# A nanobody against Replication factor A protein 3

An arginine stands out at this site on Replication factor A protein 3 from Diversisporales, a positive charge beside a largely hydrophobic stretch of helices. The binder facing it is a 126-residue nanobody, with three variable loops called CDR1, CDR2 and CDR3. Nothing here is measured in a laboratory: all structures and outcomes are computational predictions.

Target sequence: MSDVINKATPRINSTLLSKYRNEVVRLIGRVKESSKNSAVLEASDKGQIRILLSPETILQANKIVEIIGRVRDDHSLQELNTTNFGEEFDLDLYENAVQVAQKYSKLFF

Starting nanobody: QVQLVESGGGLVQAGGSLRLSCAASGRTSSIILMGWFRQAQGKEREFVATIMAIDGGTYYTNSVKGRFTISRDDATNTVYLQMNSLKPEDTAIYYCAAIAPSPGGSPGSGDFGDYWGQGTQVTVSS

Numbering runs sequentially along each chain and follows no antibody scheme. Every swap is made in the nanobody, and each design is built on and compared with the current lead, which at first is the starting sequence.

## CDR2 and the surface around target Arg11

What does Ile54Val do, where the CDR2 isoleucine rests against target Phe89, Leu93 and Tyr94?

Result: The design is superior by the score and becomes the current lead. Valine keeps all three partners with one carbon fewer. It may fit this hydrophobic patch more comfortably, but the contacts alone do not explain the gain.

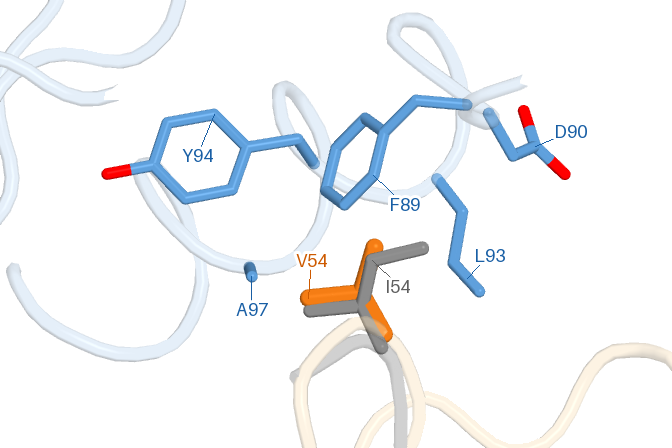
Ile54Val is shown near target Phe89, Leu93 and Tyr94, with the old side chain gray, the new one orange and target residues blue. Throughout, dashed lines are the polar contacts of just the one model drawn; some don't hold up in repeat predictions, and the text doesn't count them.

How do Thr50Val and Met52Phe fare together? In CDR2, Thr50 only grazes target Phe108, while Met52 lies against target Ala97.

Result: By the score the pair is superior, and both swaps join the current lead. Val50 now packs against Phe108, and Phe52 reaches Arg11 and Phe108 as well as Ala97. Trading a hydroxyl for a methyl and a flexible chain for a broad ring plausibly improves hydrophobic packing, though this design cannot divide the credit.

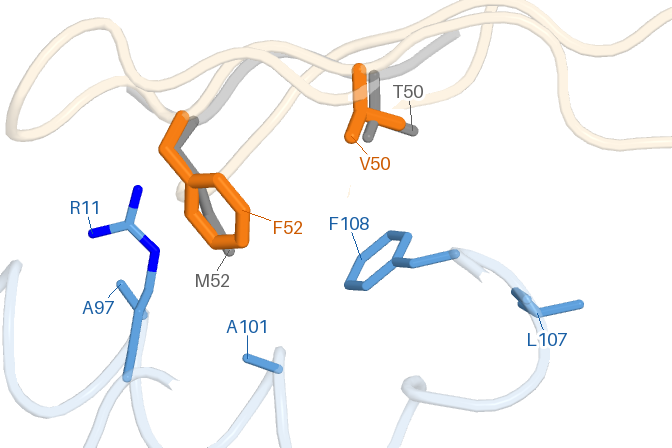
Thr50Val and Met52Phe appear with target Arg11, Ala97 and Phe108.

What follows from Val54Glu, at the valine that meets target Phe89, Leu93 and Tyr94?

Result: This design is far inferior by the score, so valine stays. Glutamate retains Phe89 and forms a hydrogen bond to the backbone of target Asp90, but loses Leu93 and Tyr94. One hydrogen bond probably cannot repay the cost of placing a charge against a hydrophobic patch.

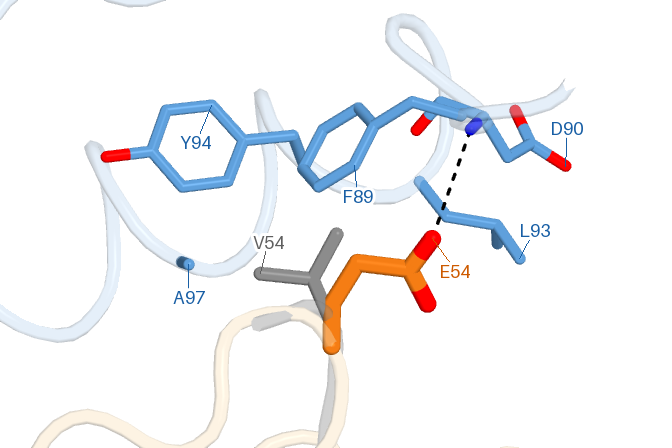
Val54Glu is drawn beside target Phe89, Asp90, Leu93 and Tyr94.

What about Phe52Ile with Tyr59Met? The phenylalanine contacts target Arg11, Ala97 and Phe108, and Tyr59, also in CDR2, hydrogen-bonds to Arg11.

Result: The combination proves far inferior by the score and is dropped. Ile52 only brushes Arg11 and Ala97. Met59 gives up the hydrogen bond and lies against target Phe109, while binder Val54 picks up target Asp90. Both swaps loosen contact with Arg11, and either could be responsible.

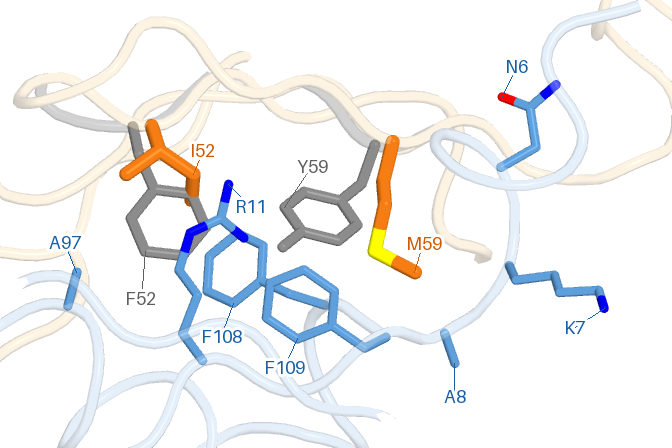
Phe52Ile and Tyr59Met are shown with target Arg11, Ala97, Phe108 and Phe109.

How does Tyr59Ser fare alone, replacing the tyrosine that hydrogen-bonds to target Arg11?

Result: The two designs are about level by the score, and the current lead keeps Tyr59. Serine makes no consistent contact with the target, so the tyrosine's hydrogen bond seems dispensable here. That points to position 52 as the likelier cause of the previous loss, although methionine at 59 could have its own cost.

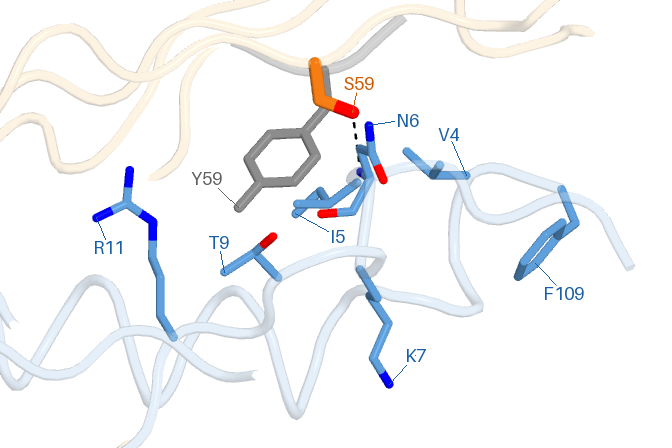
Tyr59Ser appears near target Val4, Ile5, Arg11 and Phe109.

What happens with Phe52Met and Val54Ile? Phe52 touches target Arg11, Ala97 and Phe108, and Val54 sits against target Phe89, Leu93 and Tyr94.

Result: Restoring these two starting residues is far inferior by the score, and neither is kept. Ile54 has the same partners as valine, but Met52 holds only Ala97. Since Val50 is still present, it evidently cannot sustain the earlier gains by itself.

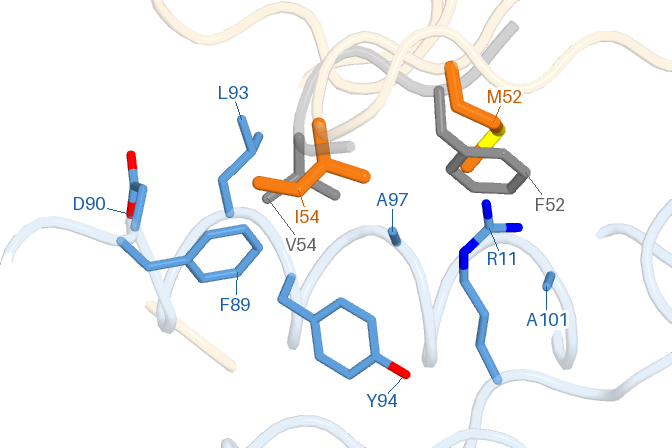
Phe52Met and Val54Ile are drawn with target Arg11, Phe89, Leu93, Tyr94 and Ala97.

## CDR3, CDR1 and the target's helices

What is the effect of Phe112Asn, where the CDR3 ring lies across target Asn96, Gln99 and Val100?

Result: By the score it is far inferior, and Phe112 remains. The model cannot place this nanobody on the target with confidence, so no new contacts can be described. A small polar amide presumably cannot replace the broad surface that the ring lays on the helix.

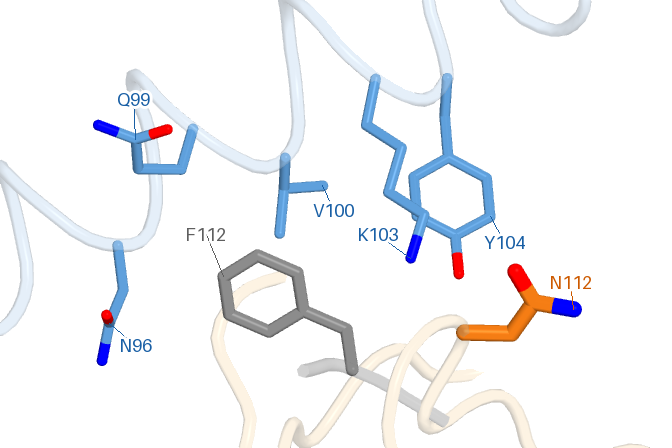
Phe112Asn, laid onto the earlier design's pose, is shown with target Asn96, Gln99 and Val100.

How do Tyr59Lys and Ile99Arg work out? Tyr59 hydrogen-bonds to target Arg11, and Ile99 in CDR3 nestles against target Val100 and Tyr104.

Result: The pair is far inferior by the score and is discarded. Again no reliable pose emerges. Lysine might be repelled by Arg11, and arginine would bring bulk and charge into a hydrophobic contact, but the two effects cannot be separated.

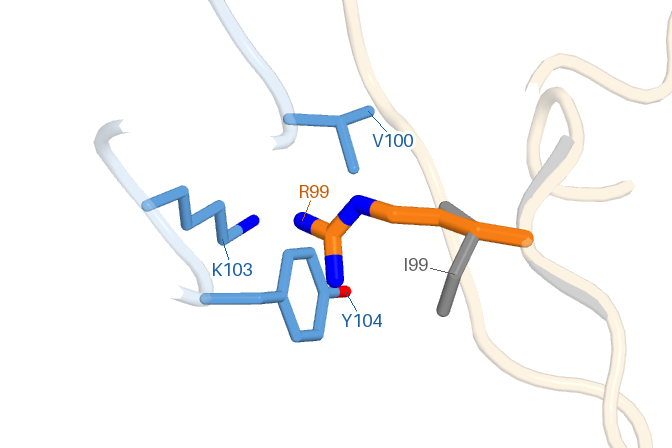
Ile99Arg, laid onto the earlier design's pose, appears with target Val100, Lys103 and Tyr104.

What does Leu33Phe bring to CDR1, where leucine contacts target Val100 and Phe108?

Result: The swap is inferior by the score, leaving Leu33 in place. Phenylalanine touches the same two residues, so the contacts offer no clear explanation. The larger, stiffer ring may crowd a space that leucine already fills.

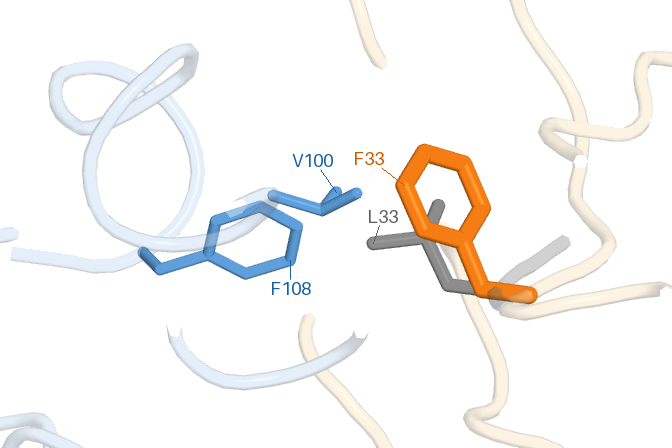
Leu33Phe is drawn beside target Val100 and Phe108.

And Asp114Leu, at a CDR3 aspartate that makes only glancing contact with target Tyr104?

Result: Superior by the score, this design becomes the current lead. Leu114 packs against target Leu107, and elsewhere binder Val50 gains target Ile5 while binder Tyr59 gains target Val4. Replacing a charge with a hydrophobic side chain likely extends the nonpolar interface, and the distant contacts suggest a small shift in how the nanobody sits.

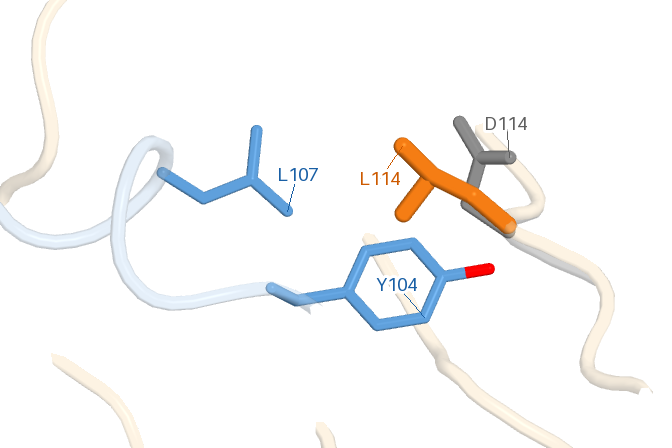
Asp114Leu is shown with target Tyr104 and Leu107.

## Across the three binding loops

What comes of Phe52His with Ser109Asn? In the current lead, Phe52 contacts target Ile5, Arg11 and Ala97, while Ser109 in CDR3 skims target Lys103.

Result: The design comes out far inferior by the score, and neither swap is adopted. His52 keeps only Arg11, and Asn109 finds no lasting partner. Binder Phe47, Val50 and Tyr59 lose contacts with target Val4 or Ile5, although Tyr59 gains target Phe109 and binder Ile99 gains target Phe108. Histidine's smaller, more polar ring is a plausible cause, but Asn109 may contribute.

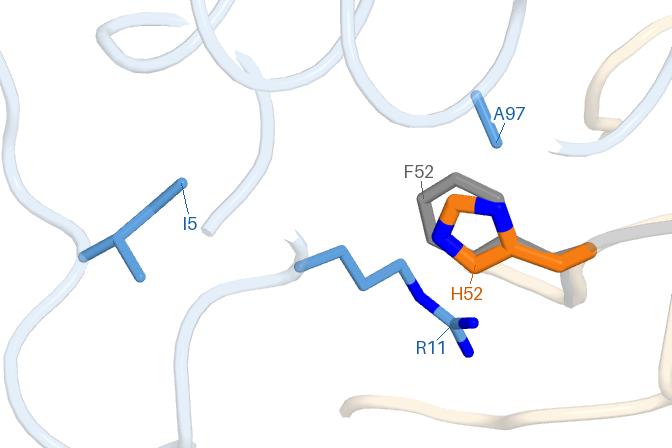
Phe52His appears with target Ile5, Arg11 and Ala97.

Does Phe112Tyr change anything? The phenylalanine now covers target Asn96, Gln99, Val100, Lys103 and Tyr104, with a backbone hydrogen bond to Tyr104.

Result: The score is essentially unchanged, and the current lead retains Phe112. Tyrosine preserves the backbone bond and the packing, except against Lys103, and adds a hydrogen bond to Asn96. The shared aromatic ring appears to matter more than the added hydroxyl.

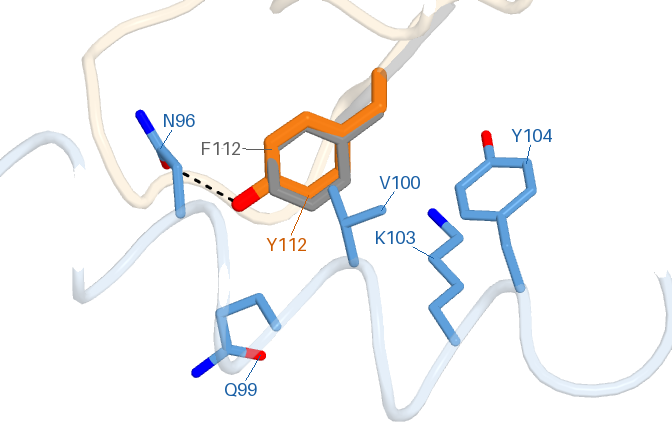
Phe112Tyr is drawn against target Asn96, Gln99, Val100, Lys103 and Tyr104.

How does the nanobody respond to Phe52Gly, at the ring touching target Ile5, Arg11 and Ala97?

Result: It is far inferior by the score, so the swap is set aside. The model gives no trustworthy pose. Glycine removes the whole side chain and makes the backbone more flexible, and this lone swap suggests that the predicted binding depends heavily on position 52.

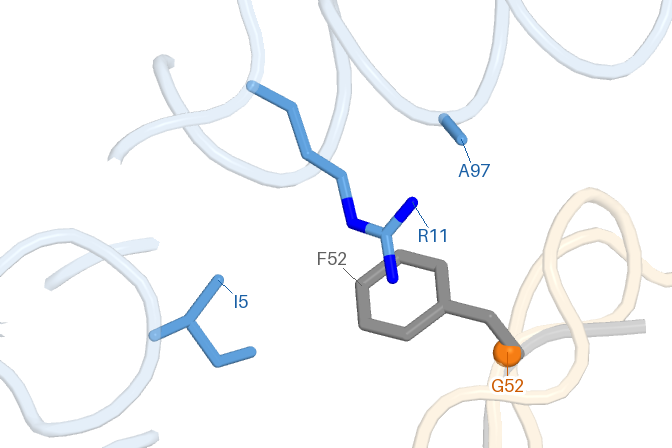
Phe52Gly, laid onto the earlier design's pose, is shown with target Ile5, Arg11 and Ala97.

What do Tyr59Arg and Gly110Arg do together? Tyr59 rests on target Val4 and Ile5 and hydrogen-bonds to Arg11, while the backbone of Gly110 in CDR3 hydrogen-bonds to target Lys103.

Result: By the score the pair is inferior, and the current lead stands. Arg59 moves to target Ala8 and Phe109, and Arg110 trades the Lys103 bond for a hydrogen bond to target Asn96 and contact with Gln99. Binder Ile99 gains target Phe108, but binder Phe47 loses Val4, and Val50 and Phe52 lose Ile5. Positive charges near Arg11 and Lys103 may unsettle the fit, though neither swap is tested alone.

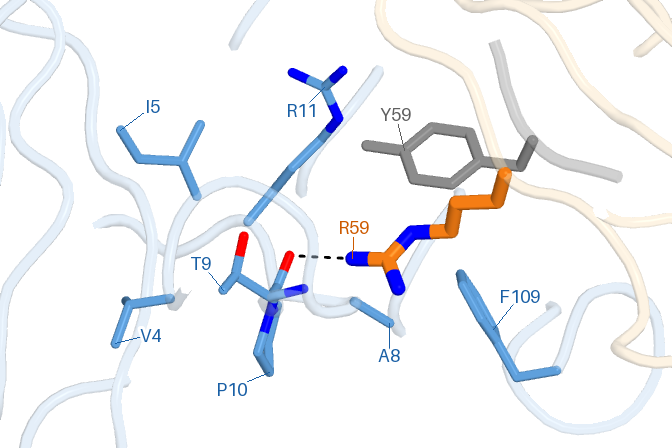
Tyr59Arg appears with target Val4, Ile5, Ala8, Arg11 and Phe109.

Where does Phe52Val lead, given the ring's contacts with target Ile5, Arg11 and Ala97?

Result: Valine is inferior by the score and is not carried forward. It touches Arg11 but no longer reaches Ile5 or Ala97. Being hydrophobic seems insufficient here, probably because the side chain must also be large enough to span all three.

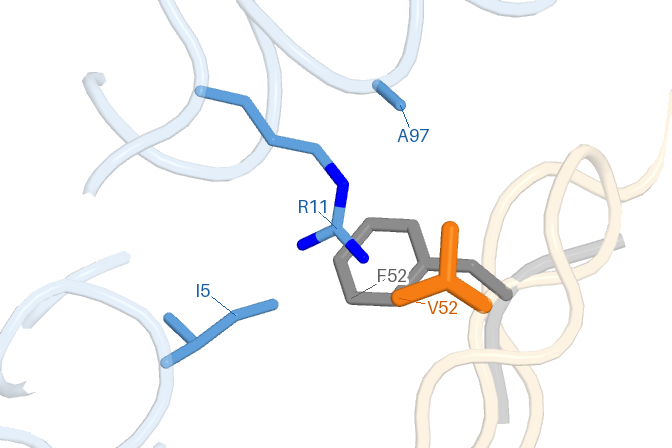
Phe52Val is drawn with target Ile5, Arg11 and Ala97.

What about Ser30Gly, at a CDR1 serine that only just reaches target Leu93?

Result: The designs are roughly equal by the score, and Ser30 stays. Glycine has the same marginal contact with Leu93, suggesting that the serine side chain adds little at this edge of the interface.

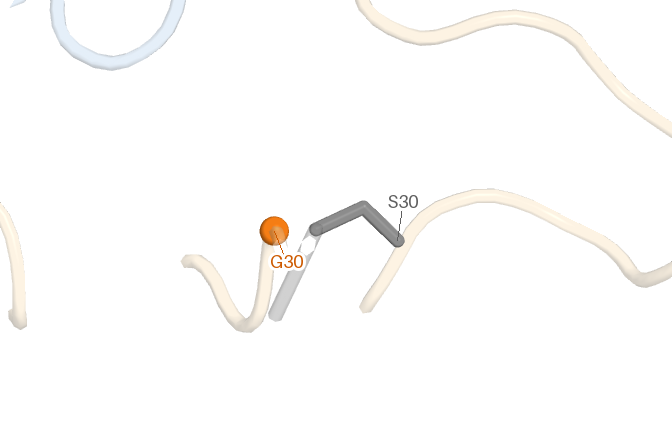
Ser30Gly is shown with no target residue near enough to be drawn.

How do Asp55Tyr and Phe112Leu fare? Asp55 in CDR2 forms a salt bridge with target Arg11, touches Phe89 and sits near the like charge of Glu66. Phe112 spans five target residues from Asn96 to Tyr104 and hydrogen-bonds to Tyr104 through the backbone.

Result: This pairing is inferior by the score and is left behind. Tyr55 packs against Arg11 and target Tyr94 without a salt bridge, and Leu112 retains only its packing on Tyr104. Binder Val54 gains target Asp90 and binder Thr61 hydrogen-bonds to the backbone of target Phe109, but binder Leu33, Val50 and Phe52 lose target Val100, Ile5 and Arg11, respectively. The missing salt bridge, the missing ring or both could explain the decline.

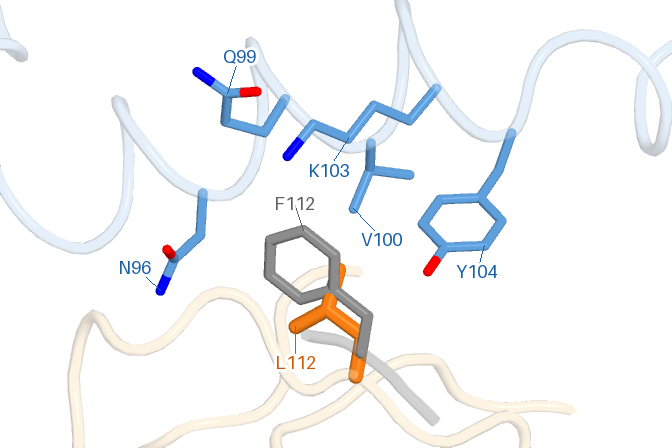
Phe112Leu appears with target Asn96, Gln99, Val100, Lys103 and Tyr104.

## The whole interface

The best design overall carries Thr50Val, Met52Phe, Ile54Val and Asp114Leu. It is far superior to the start by the score, and its interface is predicted with confidence.

Final nanobody: QVQLVESGGGLVQAGGSLRLSCAASGRTSSIILMGWFRQAQGKEREFVAVIFAVDGGTYYTNSVKGRFTISRDDATNTVYLQMNSLKPEDTAIYYCAAIAPSPGGSPGSGDFGLYWGQGTQVTVSS

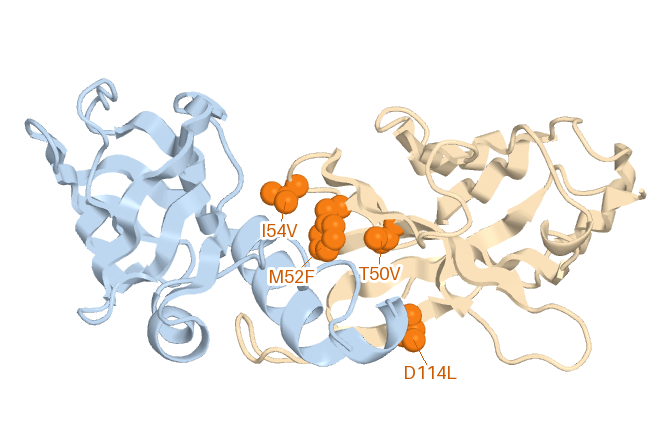
The final complex shows the target in pale blue and the nanobody in pale orange, with side chains that differ from the start as orange spheres.

The predictions favor a mostly hydrophobic binder face with two aromatic anchors. Binder position 52 does best with phenylalanine, spanning target Ile5, Arg11 and Ala97. Position 112 takes phenylalanine or tyrosine along the target helix from Asn96 to Tyr104.

Around these anchors, the predictions favor aliphatic side chains: valine at 54 against target Phe89, Leu93 and Tyr94, leucine at 114 against target Leu107, and leucine over phenylalanine at 33 beside target Val100. Binder Val50, Ile99 and the Asp55 salt bridge to target Arg11 belong to the modelled interface too, though none is tested in isolation. Binder positions 30 and 59 tolerate the smaller residues tried there alone.

The changes to avoid, by these predictions, are shrinking the ring at 52, putting a small polar residue at 112 and placing a negative charge at 54. Added positive charges at 59, 99 and 110 also fare poorly, although that evidence comes only from paired swaps.